Target, a bacterial DUF6883 domain-containing protein: MRLPNGENAIVDIRKLTEYCLNFDDLRGRHKARVFASALGITVANAAEFREQLLHVAATTESAVVGESDAFGQRYVIDFSWTTAEGTAPIRSTWIVLTDEENPRLTSCYVLKRRQDA

Starting design, a 90-residue minibinder: DEEEEKDAKIALKVVAKEVKEKVKKNKSIIKEKGIDVDNLTKEDVIFLVRKLLGNDPDGFTGHDIEYLFYLLGPKLVLKFFRKALKEALQ

Predicted complex (target, then binder):
Amino acid sequence: MRLPNGENAIVDIRKLTEYCLNFDDLRGRHKARVFASALGITVANAAEFREQLLHVAATTESAVVGESDAFGQRYVIDFSWTTAEGTAPIRSTWIVLTDEENPRLTSCYVLKRRQDA
Amino acid sequence: DEEEEKDAKIALKVVAKEVKEKVKKNKSIIKEKGIDVDNLTKEDVIFLVRKLLGNDPDGFTGHDIEYLFYLLGPKLVLKFFRKALKEALQ
Repeated sequence: MRLPNGENAIVDIRKLTEYCLNFDDLRGRHKARVFASALGITVANAAEFREQLLHVAATTESAVVGESDAFGQRYVIDFSWTTAEGTAPIRSTWIVLTDEENPRLTSCYVLKRRQDA
Repeated sequence: DEEEEKDAKIALKVVAKEVKEKVKKNKSIIKEKGIDVDNLTKEDVIFLVRKLLGNDPDGFTGHDIEYLFYLLGPKLVLKFFRKALKEALQ
């Protein structure tokens, strides 16, 4: 499906620089390491990555409806991205808050396949 | 790799501690959901993270815990959460 109001999606750069790409955040450092090693995405190019996330939010036809609660309705968008470092699938997660109409990025990470099964 | 796995274990420890503290303040969630701590499942952990941590748009989410299960395997993740829940219910 399309992300509802995806053309008006909100990606706060601090979600990337302070959480998803932040090597100093203990809850997210493992994600930041994979972004850097797989795709070369770091805080240094966070603005470019933000523009890609906004583009995906505006154009995707493969959003998946997630859980809803008192905070709002959640969505997941998986997309593949190619950089000079490589190609990897990325999962991005979004919420439309109860009192708002536009989706906000909540998290993102690389869906790196591992060989341990 | 070793550094990626080390960082994921750190995140697991932090998140398990956060869940422990929230369960201590709302122990009834374990009984109401019918969670058997001795036989804790991946689905139980995902439920707890979503219910207790994943409602804040700028915080750790249920999809982030699924990623930890993928990176670290279910045995290690469940071990940390089982310990955390047993401590919370003591």

The site was rich in basic residues. The binder's first helix lay along target Leu26 to Val34, its fourth helix reached Tyr109 and the stretch beginning at Lys112, and its third helix and following loop met Glu67, Phe71 and Leu97. All structures and binding outcomes here were predicted computationally, not measured. Mutations are always in the binder, and the partners they touch belong to the target.

The first variant, p.Glu4Ile, replaced a helix 1 glutamate that lay against Arg33 and Val34 and formed a salt bridge with Lys112. It scored above the starting design and was kept. Isoleucine retained the packing, and binder Leu71 gained contact with His30. A nonpolar side chain may have suited Val34, and the salt bridge appeared dispensable.

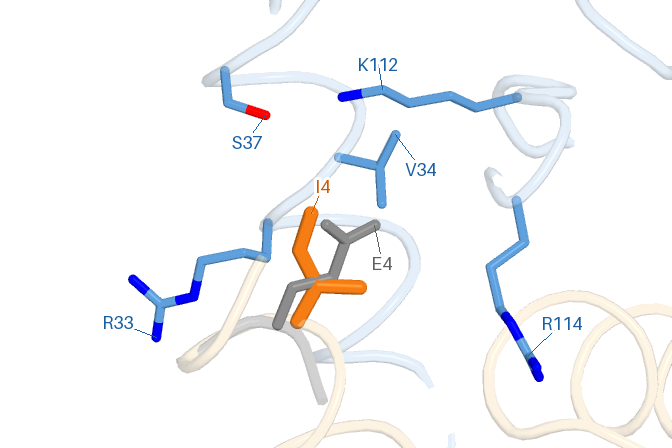
p.Glu4Ile near target Arg33, Val34 and Lys112, with the old side chain gray, the new one orange and target residues blue. Dashes in these pictures mark polar contacts in a single prediction; some don't hold up in repeat predictions, and the text doesn't count them.

In helix 4, p.Tyr70Asp removed a tyrosine that rested on Lys112 and Arg113 and hydrogen-bonded to the target backbone from Lys112 to Arg114. Binding was predicted to strengthen, and the mutation was carried forward. Asp70 showed only a backbone hydrogen bond to Lys112, so the gain plausibly came from placing negative charge beside this basic stretch.

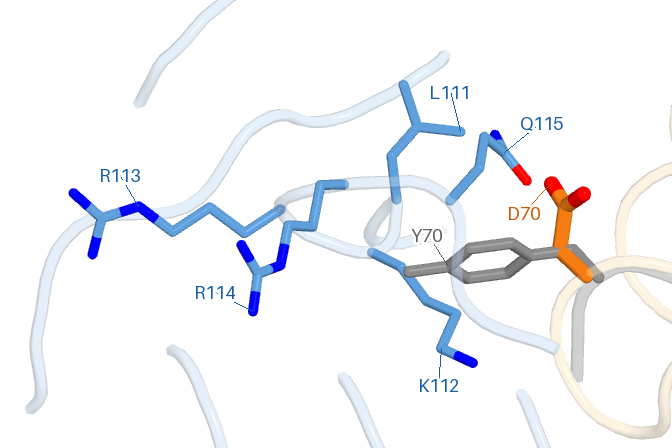
p.Tyr70Asp beside target Lys112, Arg113 and Arg114.

Next, p.Asp7Glu and p.Asp64Leu altered two aspartates. Asp7 had paired with Arg29 and Arg33, while Asp64 had paired with Lys31 and hydrogen-bonded to Ser107. This variant scored far below the best design so far and could not be placed reliably on the target. Leucine can make neither of Asp64's polar bonds, a likely cost, although the longer Glu7 may have contributed.

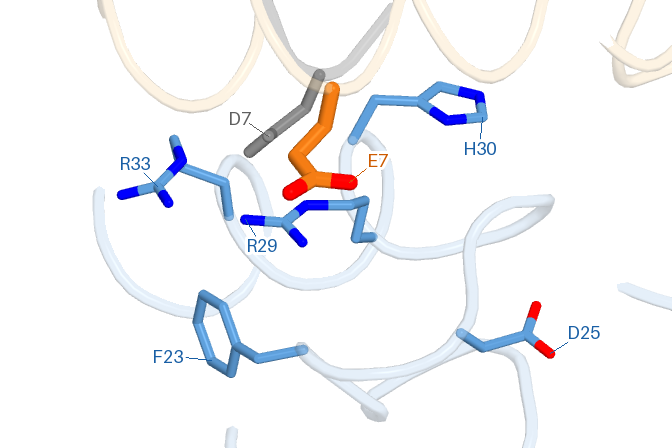
p.Asp7Glu, overlaid on the earlier pose, near target Arg29, His30 and Arg33.

The loop mutations p.Pro57Leu and p.Phe60Lys replaced a proline seated on Phe71 and Leu97 and a phenylalanine that grazed Tyr19 and Arg27. Together they were predicted to weaken binding. The binder shifted, Leu57 met Ile95 and Leu97, Lys60 met target Glu18, and binder Asp58 lost its salt bridge to Lys15. Either mutation could have unsettled the loop.

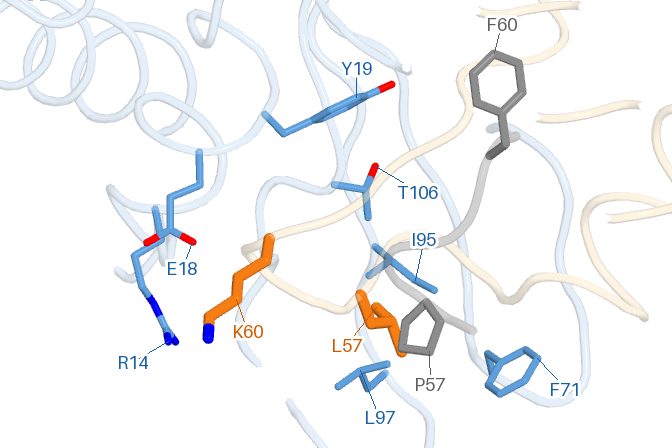
p.Pro57Leu and p.Phe60Lys with target Glu18, Tyr19, Phe71, Ile95 and Leu97.

With p.Asp64Asn and p.Asp70Thr, the partner of Lys31 and Ser107 changed along with the residue bonded to Lys112. The result scored far below the best design so far, with no trustworthy binding arrangement. Both mutations removed negative charge facing basic residues, which probably mattered, but their shares could not be separated.

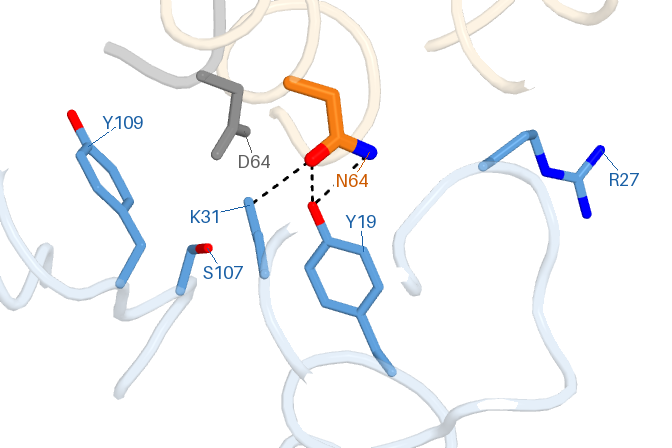
p.Asp64Asn among target Tyr19, Lys31, Ser107 and Tyr109.

Another variant combined p.Arg50Gln, at a helix 3 arginine paired with Glu67, and p.His63Tyr, at a helix 4 histidine lying on Val76 and Thr93. Predicted binding strengthened, and both were kept. Gln50 still touched Glu67, Tyr63 preserved the histidine's contacts, including a backbone hydrogen bond to Tyr109, and binder Asp56 gained one to Arg74. Less positive charge near Arg74, or fuller packing by the larger ring, might explain the gain.

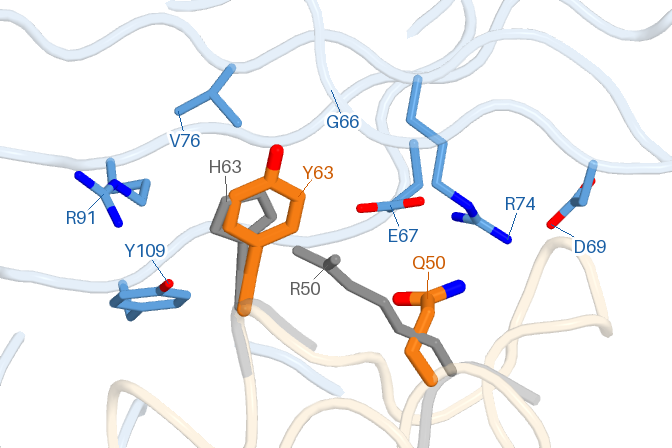
p.Arg50Gln and p.His63Tyr with target Glu67, Arg74, Val76 and Tyr109.

Then came p.Asn55Gln and p.Tyr67Asn. Asn55 had touched Phe71, and Tyr67 had packed against His30, Lys31, Tyr109 and Val110, hydrogen-bonding to the last one's backbone. The pair scored above the best design so far and was adopted. Gln55 extended to Asp69 and bonded through its backbone to Arg74, while Asn67 hydrogen-bonded to His30 and stayed against Tyr109. Binder Asp70 now also touched Arg113. Longer reach at 55 or less bulk at 67 may have seated the binder better.

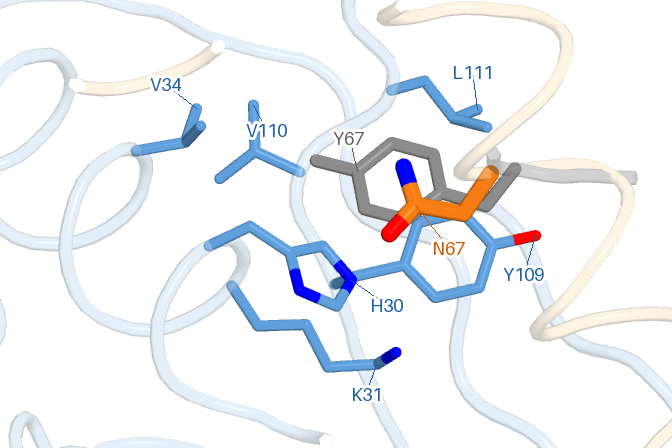
p.Tyr67Asn near target His30, Lys31, Tyr109 and Val110.

In helix 3, p.Ile46Val shortened a residue with no lasting target contact. It scored level with the best design so far and was not kept. Valine likewise stayed off the interface.

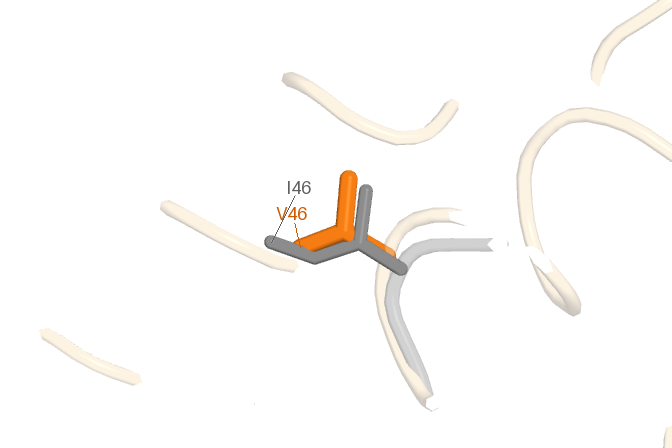
p.Ile46Val, with no target residue close enough to draw.

The pairing of p.Glu18Gln and p.Asn67Arg changed Arg27's salt-bridge partner and the asparagine bonded to His30. Binding was predicted to weaken sharply, and no dependable pose emerged. Removing an acid while adding a long cation near Lys31 probably suited this basic surface poorly, though neither mutation was tested alone.

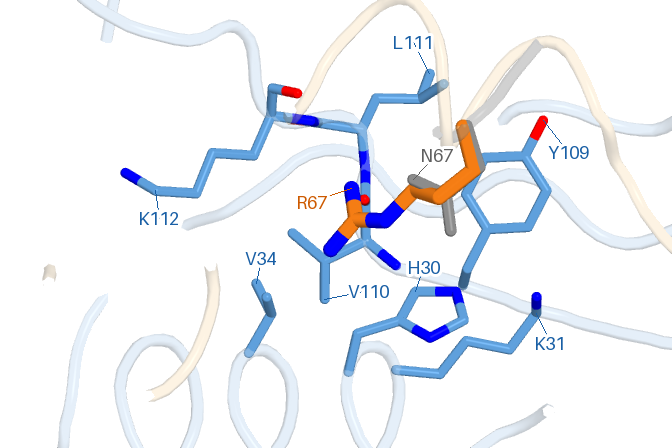
p.Asn67Arg, overlaid on the earlier pose, near target His30, Lys31 and Tyr109.

By itself, p.Asp70Gln replaced an aspartate that by now formed a salt bridge with Arg113 and a backbone hydrogen bond with Arg114. It scored below the best design so far. Glutamine only brushed Lys112 to Arg114, and binder Asn67 lost its bond to His30, suggesting that a neutral amide could not substitute for the charge.

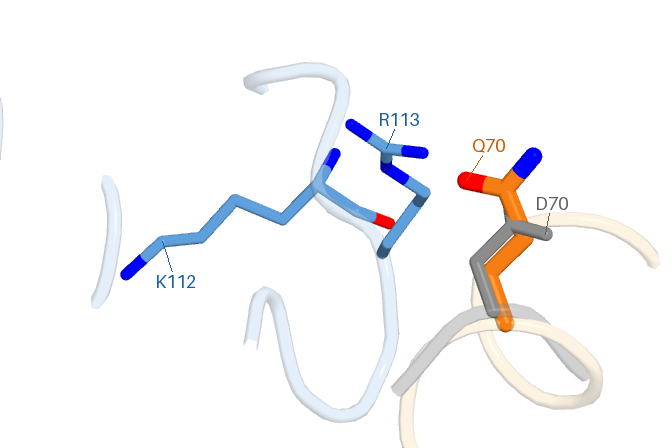
p.Asp70Gln beside target Lys112 and Arg113.

The reversion p.Ile4Glu, at a residue touching Arg33, Val34 and Lys112, came with p.Thr61Ser, at a loop residue lacking steady target contact. Predicted binding was essentially unchanged, and neither was kept. Glu4 held the same packing and regained the Lys112 salt bridge, while Ser61 stayed clear of the target. Isoleucine's earlier advantage may therefore have depended on the surrounding design.

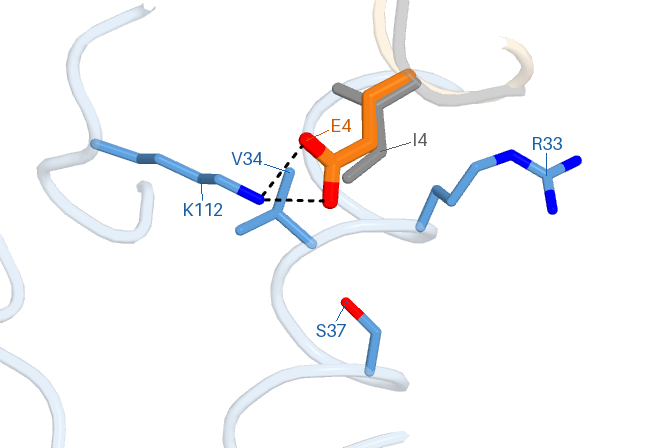
p.Ile4Glu near target Arg33, Val34 and Lys112.

A further reversion, p.Gln50Arg, changed a glutamine only lightly touching Glu67, Asp69 and Arg74. This scored far below the best design so far. The binder moved, and arginine settled on Phe71 instead of recovering its Glu67 salt bridge. Binder Gln55 lost Asp69, and Pro57 lost Leu97. In this context, a long cation near Arg74 seemed to disturb its neighbors.

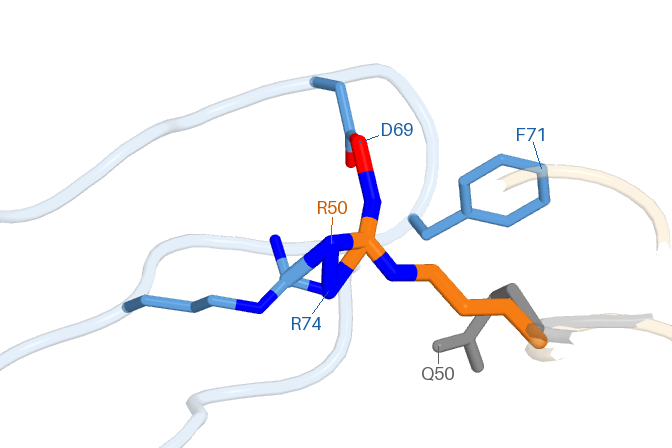
p.Gln50Arg near target Asp69, Phe71 and Arg74, with the old binder overlaid on the new pose.

With p.Gln55Gly, the side chain lying on Asp69 and Phe71 was removed from a residue whose backbone bonded to Arg74. A large weakening of binding was predicted. Glycine hardly reached Phe71 or Arg74, and distant binder residues Glu3 and Ile4 lost Arg33. The lost packing, perhaps with a more flexible helix end, likely loosened the wider interface.

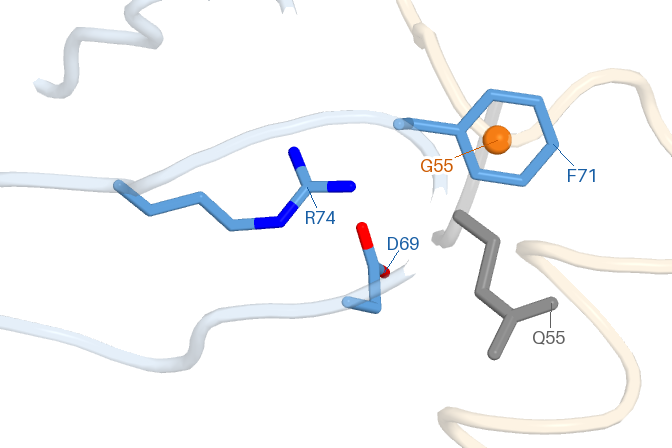
p.Gln55Gly near target Asp69, Phe71 and Arg74.

Next, p.Pro57Ser and p.Asn67Gln changed the proline on Phe71 and Leu97 and the asparagine contacting His30 and Tyr109. The variant scored far below the best design so far. Gln67 kept those contacts and added a hydrogen bond to Lys31, whereas Ser57 had no stable partner and binder Gly54 lost its bond to Arg74. That made the missing proline the likelier cause, without proving it.

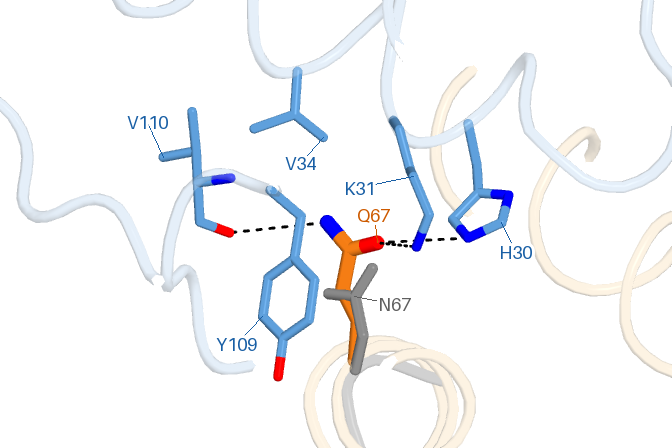
p.Asn67Gln near target His30, Lys31 and Tyr109.

In helix 5, p.Leu76Met exchanged a residue with no persistent target contact. It scored on a par with the best design so far and was set aside. Methionine made no steady contact either.

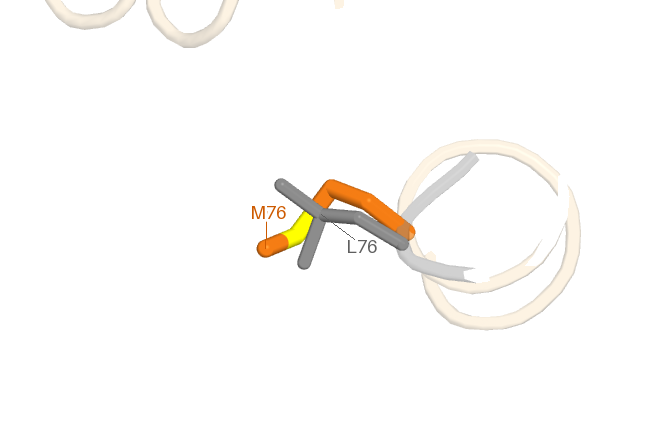
p.Leu76Met, with no target residue near enough to show.

The combination of p.Glu5Ile and p.Leu68Phe replaced a glutamate paired with Arg114 and a leucine resting on His30. It was predicted to weaken binding greatly. Ile5 had no steady partner, and Phe68 stayed on His30, but binder Ile10 lost Leu26 and Arg29. The missing salt bridge or the bulkier ring could have been responsible.

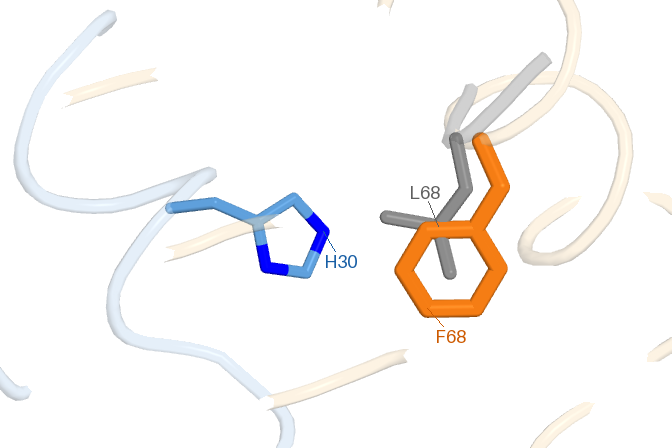
p.Leu68Phe beside target His30.

The mutation p.Asp70Tyr restored the original residue in place of the aspartate bound to Arg113 and Arg114. It scored far below the best design so far. Tyrosine merely leaned on Arg114, and the bond from binder Asn67 to His30 disappeared. As with glutamine, losing the charge probably hurt, and here bulk may have added to the cost.

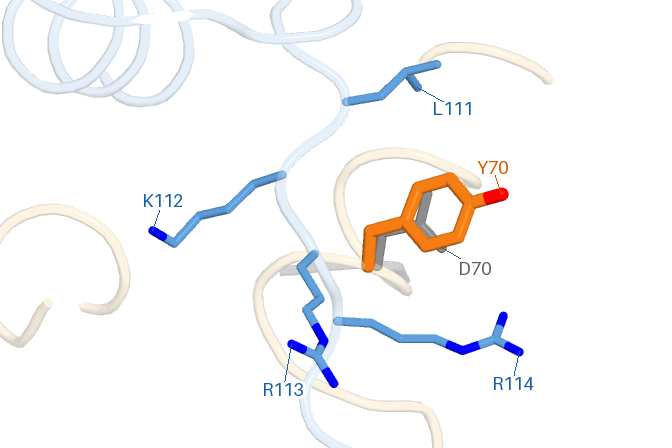
p.Asp70Tyr beside target Lys112, Arg113 and Arg114.

Tested alone, p.Leu68Phe again enlarged the leucine on His30. Predicted binding weakened sharply. Phenylalanine still touched His30, but binder Gln55 lost Asp69 and Arg74, suggesting that the ring nudged the binder out of place. This mutation was thus sufficient for a large loss, leaving the role of Glu5 unresolved.

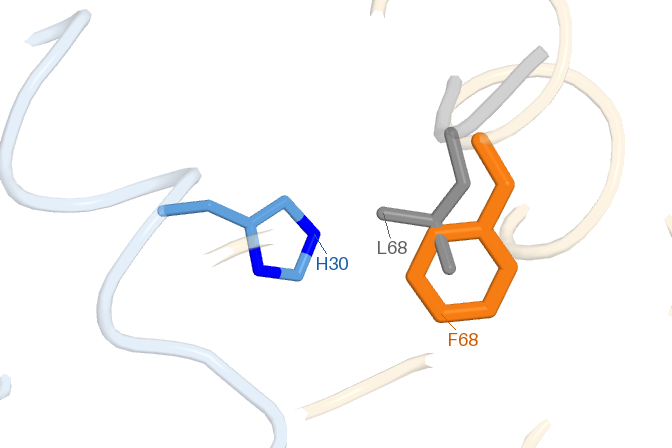
p.Leu68Phe, as a single mutation, against target His30.

The best design overall was the seventh variant, carrying p.Glu4Ile, p.Arg50Gln, p.Asn55Gln, p.His63Tyr, p.Tyr67Asn and p.Tyr70Asp. It scored far above the starting design, and its interface was predicted with confidence.

Final design: DEEIEKDAKIALKVVAKEVKEKVKKNKSIIKEKGIDVDNLTKEDVIFLVQKLLGQDPDGFTGYDIENLFDLLGPKLVLKFFRKALKEALQ

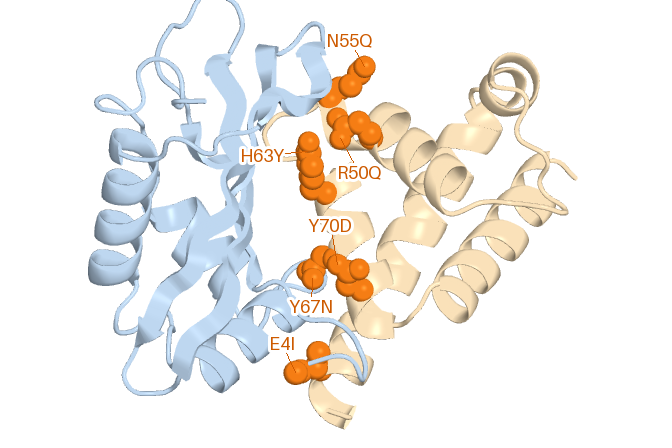
The final complex, with the target pale blue, the binder pale orange and side chains that differ from the start as orange spheres.

For this target, the predictions favored acidic side chains facing its basic residues. Binder Asp70, opposite Arg113, had the clearest support. Asp64 at Lys31, Asp7 at Arg29 and Arg33, and Glu18 at Arg27 fitted the pattern but were changed only in pairs. Around target His30, the preference was for modest size: leucine at binder position 68 and, less certainly, asparagine at 67. Near target Asp69, Phe71 and Arg74, the predictions favored neutral Gln50 and the reach of Gln55, with Pro57 probably supporting the loop on Leu97. Binder Tyr63 covered Val76 and Thr93, though its benefit was never isolated. Position 4 accepted isoleucine or glutamate, and conservative changes at 46, 61 and 76 appeared to matter little. The predictions argued against removing interface acids at 64 or 70, arginine at 50 and probably 67, glycine at 55, and aromatic bulk at 68 or 70.